Scientist: The target is a DUF4258 domain-containing protein from Methylobacillus: MDYRLSDHALKRMVKRGVKEEWVREVLTNPDTTRNDEDDITLVHAVKAIADRGFKQLRVIYNETTEPVTVVTVFFE

The starting binder is a nanobody: QVQLQESGGGLVQPGGSLRLSCAASGRIDSDSYMSWFRQAPGKEREFVAVAYWSGGRTFYADSVQGRFTVSRDDAKNTVYLQMNSLKPEDTAVYYCAITQFGPNDRPRTYWGQGTQVTVSA

Computed backbone of the complex, before any changes:
């Protein structure tokens, strides 16, 4: 999956210590996905990250852009 | 927290142009982004365009690519949708939306009430 990181997502990755390799892993091989309840352009992809004690990383992306735009990331 | 007001809709002939405005009030974060959606009678609401405030990127639905342009006036917290070469198929209520991120970084989208655009001969 081709993707881009929004400026907001990049800032949050730095602040929260999220490696881009984890974001790529979530996008290519998510444990779960769902559409956002309010914004039909957004998809939530979630995966447990082994390097972080299997904490779930949520990656939220806009699926209508080409490439898709990662709008934010956070651990749950 | 955020209120959005669309304006600029109206009746126009095919091939004509309109410019919609979406004025946002309340607290607007610098990393938010704004979108345009539309809904024709009996149809689902569909994506039209998105403008990311930070980074300056814009994206358009295929059906409007090359005809519609999003721009912004940061000083007024206002986003514009310039609609050129309008077609009857563009007839819809147009909604703007803003997506912001809370302390937990979960997106929250606020919707305007909409403005009617009618394209007919």
């Amino acid at each position: 999956m081709d993707y881009r990181l929004s400026d907001h997502a990049l800032k949050r990755m730095v602040k929260r210590g999220v490696k881009e390799e984890w974001v790529r892993e979530v996008l290519t091989n998510p444990d779960t996905t769902r559409n956002d309840e309010d914004d039909i352009t957004l998809v939530h992809a979630v995966k447990a990250i082994a390097d972080r004690g299997f904490k779930q990383l949520r990656v939220i992306y806009n699926e209508t852009t080409e490439p898709v735009t990662v709008v934010t990331v956070f651990f749950e | 927290q955020v209120q959005l007001q669309e304006s600029g809709g109206g009746l126009v002939q095919p091939g004509g142009s309109l410019r919609l405005s979406c004025a946002a009030s309340g607290r607007i974060d610098s990393d938010s982004y704004m979108s345009w959606f539309r809904q024709a009678p009996g149809k689902e609401r569909e994506f039209v365009a998105v403008a990311y405030w930070s980074g300056g990127r814009t994206f358009y639905a295929d059906s409007v690519q090359g005809r519609f342009t999003v721009s912004r006036d940061d000083a007024k917290n206002t986003v514009y949708l310039q609609m050129n070469s309008l077609k009857p198929e563009d007839t819809a209520v147009y909604y703007c939306a803003i997506t912001q991120f809370g302390p937990n970084d979960r997106p929250r989208t606020y919707w305007g009430q909409g403005t009617q655009v009618t394209v007919s001969a």

Where does it sit?

Colleague: Across the target's strands, including I60, V71, T72 and F74, and against the helical residues H8, R12 and R16. Numbering is sequential along each chain, not by antibody convention. All structures and binding effects here are computed rather than measured.

Scientist: Each step builds on the best design so far, the baseline. Binder V50 in CDR2 grazes target N62 and T65, while R106 in CDR3 rests on target F74 near the like-charged R58. Is binding impaired by V to T at position 50 with R to Q at 106?

Colleague: Yes, it is predicted to weaken. T50 has no steady contact, Q106 only brushes target H44, I60 and F74, and the binder shifts. Lost packing may explain it, though neither change is isolated.

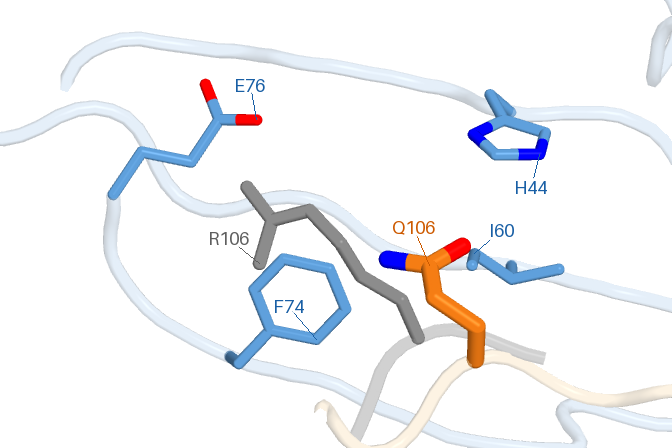
R to Q at 106 near target H44, I60, F74 and E76, with the old side chain gray, the new orange and target residues blue. Dashes in these pictures mark polar contacts in a single prediction; the discussion ignores those that don't recur across predictions.

Scientist: Binder Y33 in CDR1 lies against target V71. Does Y to R at position 33 make the binder stick better?

Colleague: No, predicted binding is far worse, with no reliable placement. A charge probably suits that hydrophobic spot poorly.

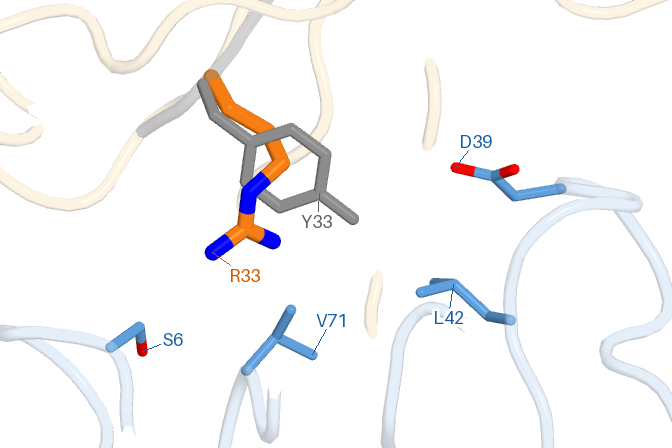
Y to R at 33, laid onto the earlier pose, with target S6, D39, L42 and V71.

Scientist: Binder Y52 hydrogen-bonds to target N62 and covers T69 and V71; binder T109 grazes target D39. Should I worry about Y to W at position 52 with T to S at 109?

Colleague: Yes, binding is predicted to worsen. S109 bonds to target D39, but W52 touches T65 and T69 without the N62 bond. Losing tyrosine's hydroxyl may contribute.

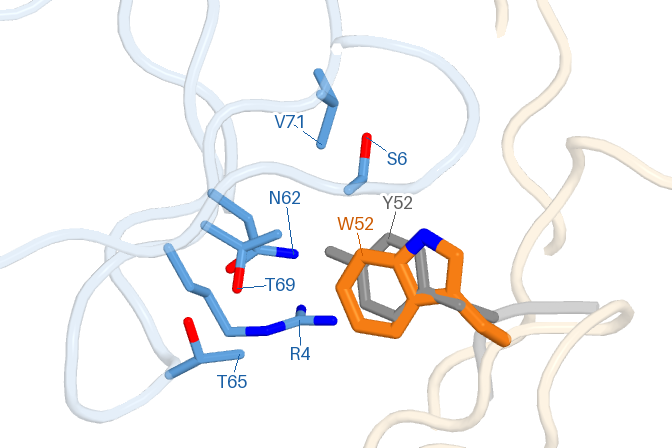
Y to W at 52, with target N62, T65, T69 and V71.

Scientist: Binder S32 has no steady contact, and N104 brushes target R16 and F74. Should S to A at position 32 with N to D at 104 count as a gain of binding?

Colleague: Yes, a large predicted gain, and both join the baseline. A32 still has no steady contact and D104 only grazes F74, but binder W111 and the D105 backbone gain hydrogen bonds to target D38 and T72, respectively. Negative charge may suit the nearby target arginines, or the loops may settle differently; neither change earns sole credit.

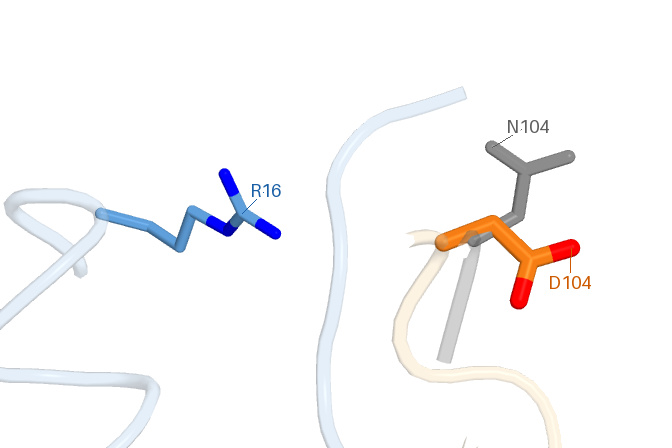
N to D at 104, with target R16.

Scientist: Binder D31 bonds to target H8, and R106, still on target F74, now forms a salt bridge with E76. Tell me whether D to Q at position 31 with R to L at 106 affects binding.

Colleague: It seems to: modelled binding weakens greatly. Q31 bonds to H8's backbone and L106 keeps F74, but the E76 bridge disappears, plausibly part of the cost.

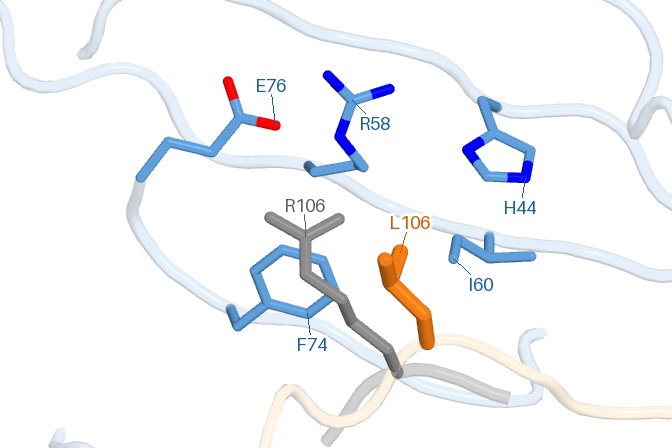
R to L at 106, with target R58, F74 and E76.

Scientist: Binder V50 skims target N62 and T65, and D104 skims target F74. Is binding impaired by V to Y at position 50 with D to T at 104?

Colleague: Yes, severely, in the prediction. Y50 grazes target S6, T104 makes no lasting contact, and the binder shifts, losing framework contacts with target I40 and T41. Added bulk or lost charge could be responsible.

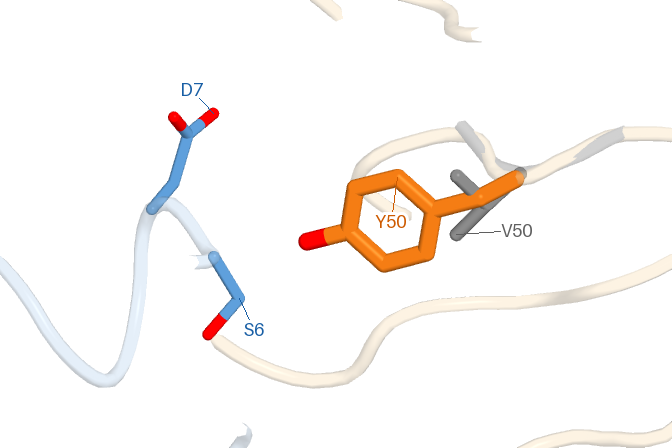
V to Y at 50, the old binder laid onto the new pose, with target S6 and D7.

Scientist: Binder P103 bonds through its backbone to target R16. Binder D105 forms salt bridges with target R12 and R16, touches F74 and has a backbone bond to T72. Does P to K at position 103 with D to W at 105 improve binding?

Colleague: No, computed binding is much worse. W105 keeps the packing and T72 bond without the bridges, while K103 has no steady partner. Replacing a rigid proline with a positive charge near arginines may unsettle the loop.

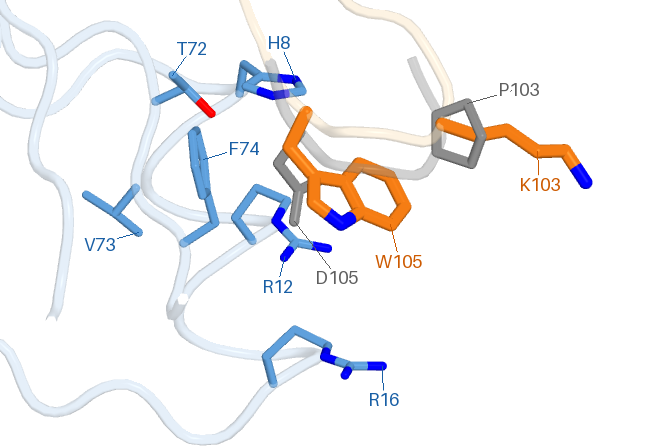
P to K at 103 and D to W at 105, with target R12, R16, T72 and F74.

Scientist: Binder T99 brushes target D39, and R106 holds target F74 and E76. Should T to S at position 99 with R to G at 106 worry me?

Colleague: Yes, binding is expected to decline. S99 still brushes D39, whereas G106 hardly reaches F74 and loses E76, making it the likelier cause.

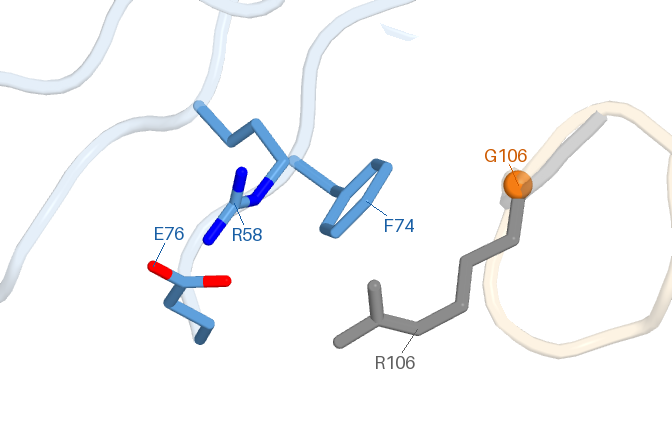
R to G at 106, with target R58, F74 and E76.

Scientist: Binder G102 just reaches target R12. Is G to Y at position 102 a gain-of-binding change?

Colleague: No, it loses predicted binding. Y102 finds no steady partner, and binder P103 and W111 lose their bonds to target R16 and D38. The ring may disturb the loop's shape.

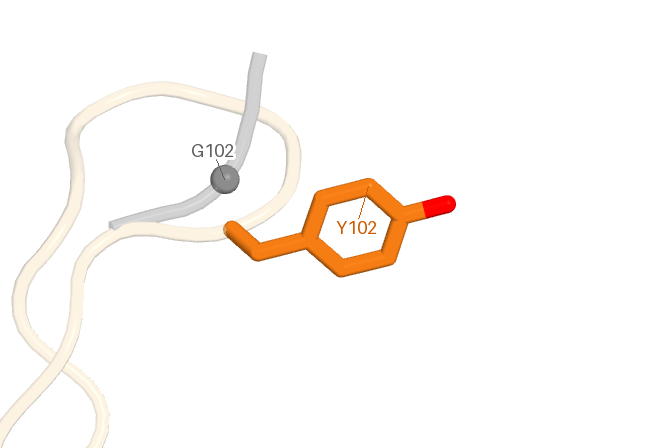
G to Y at 102, with no target residue close enough to draw.

Scientist: Binder T99 has only that light contact with target D39. Tell me whether T to Y at position 99 matters.

Colleague: It seems to: predicted binding drops sharply, and no dependable pose emerges. There may be no room for a ring there.

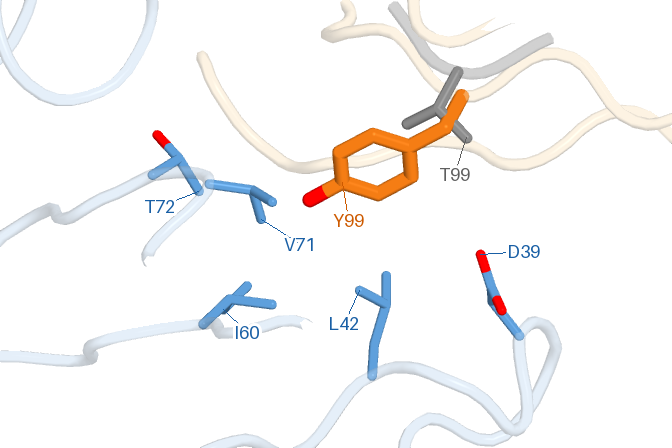
T to Y at 99, with target D39, L42, I60, V71 and T72.

Scientist: Binder Y52 meets target N62, T69 and V71, while D105 bridges to target R12 and R16. Is binding impaired by Y to H at position 52 with D to S at 105?

Colleague: Yes, the predicted loss is large. The placement is too uncertain for contacts to explain it or separate the changes.

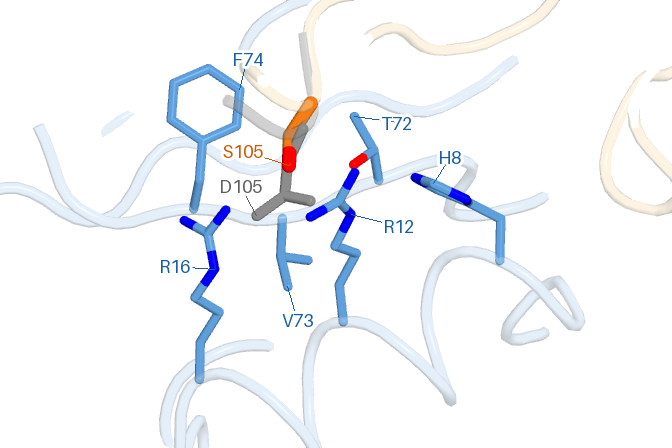
D to S at 105, with target R12, R16, T72 and F74.

Scientist: Binder D105 has those bridges, packing against target R12 and F74, and its backbone bond to T72. Does D to G at position 105 make the binder stick better?

Colleague: Yes, predicted binding improves, and this becomes the baseline. G105 keeps only the T72 bond, so the bridges appear dispensable. Glycine may let the backbone adopt a shape that side chains hinder.

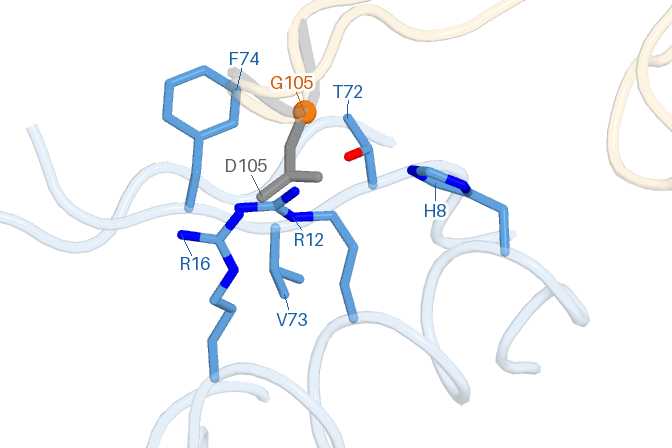
D to G at 105, with target R12, R16, T72 and F74.

Scientist: Binder F59 in CDR2 leans on target T65. Should I be concerned about F to L at position 59?

Colleague: Yes, binding is predicted to be far worse. L59 still touches T65, but binder F37, Y52 and W111 lose interactions with target I40, N62 and D38, respectively. The ring may brace the wider interface.

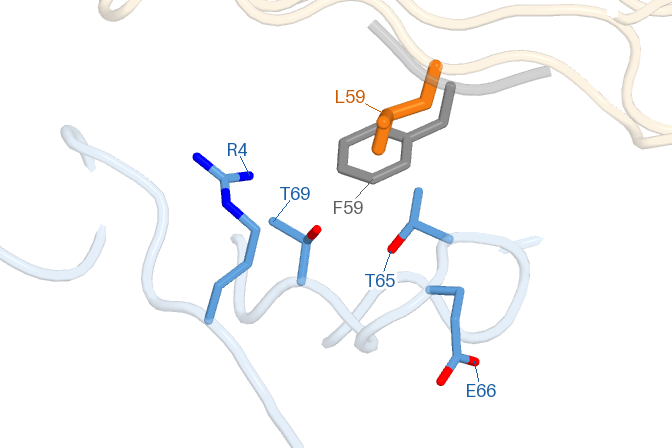
F to L at 59, with target R4, T65, E66 and T69.

Scientist: Binder F101 in CDR3 nestles against target H8, V71 and T72. Should F to S at position 101 count as a gain?

Colleague: No, it is a large predicted loss, with no trustworthy pose. Serine is probably too small and polar to cover that patch.

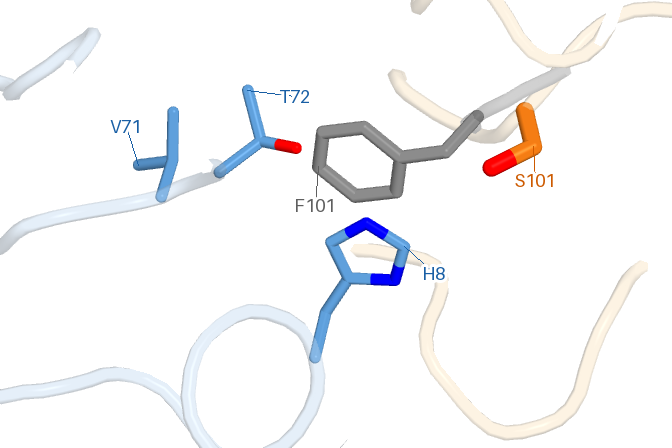
F to S at 101, laid onto the earlier pose, with target H8, V71 and T72.

Scientist: Binder Y52 still bonds to target N62 and covers T69 and V71. Tell me whether Y to S at position 52 affects binding.

Colleague: It seems to: modelled binding weakens. S52 has no steady contact, and binder S54 lets go of target D7. A hydroxyl without the ring's reach appears insufficient.

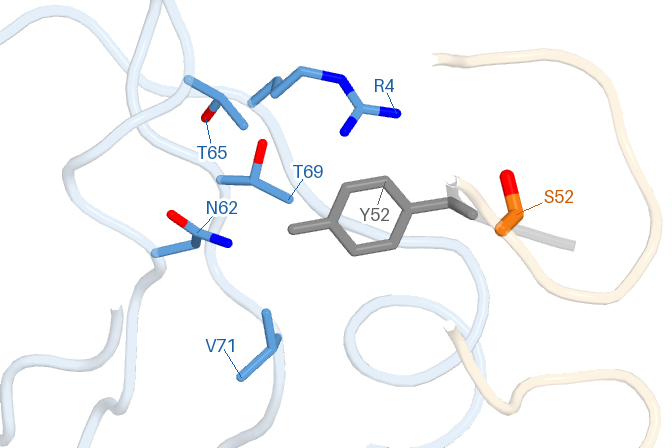
Y to S at 52, with target N62, T69 and V71.

Scientist: Neither binder G55 in CDR2 nor G102 now touches the target steadily. Is binding impaired by G to D at position 55 with G to L at 102?

Colleague: Not at all; predicted binding is enhanced, and both enter the baseline. D55 forms a salt bridge with target R4, despite the like-charged D7 nearby, while L102 has no steady contact. The bridge is a plausible reason, but the changes are not separated.

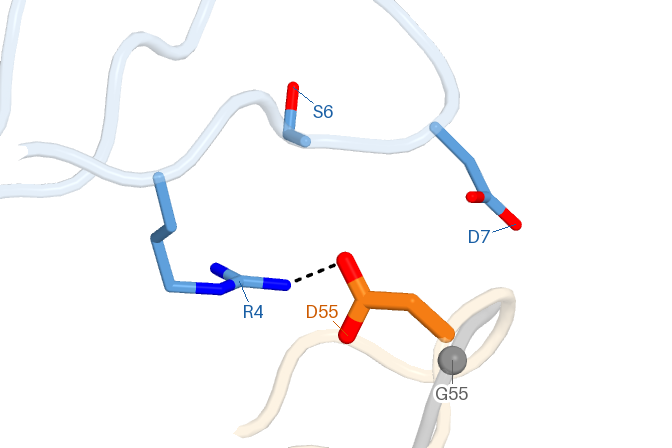
G to D at 55, with target R4, S6 and D7.

Scientist: Which design is best overall?

Colleague: The one carrying A32, D55, L102, D104 and G105, confidently placed and predicted to bind far better than the start: QVQLQESGGGLVQPGGSLRLSCAASGRIDSDAYMSWFRQAPGKEREFVAVAYWSDGRTFYADSVQGRFTVSRDDAKNTVYLQMNSLKPEDTAVYYCAITQFLPDGRPRTYWGQGTQVTVSA

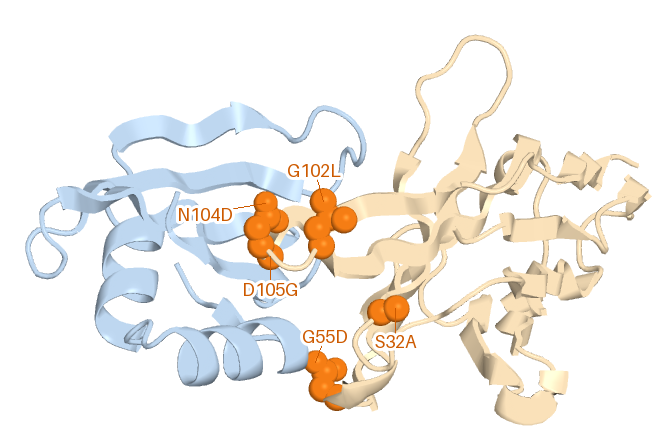
The final complex, target pale blue and binder pale orange, with side chains that differ from the start as orange spheres.

Scientist: What does this target want from a binder?

Colleague: The predictions favor aromatic binder residues: Y33, Y52 and F101 around target V71, with Y52 also bonding to N62, and F59 against target T65. Framework F37, F47 and W111 contact the target's loops, though their importance is untested.

In CDR3, they favor backbone bonds to target R12, R16 and T72, with glycine at 105 and probably arginine at 106 to reach target F74 and E76. Aspartates at binder 55 and 104, near target arginines, look useful, though each arrives with another change.

They argue against shrinking the aromatics or putting arginine at 33, against tyrosine at 99 or 102, and, less certainly, against replacing binder V50 or P103.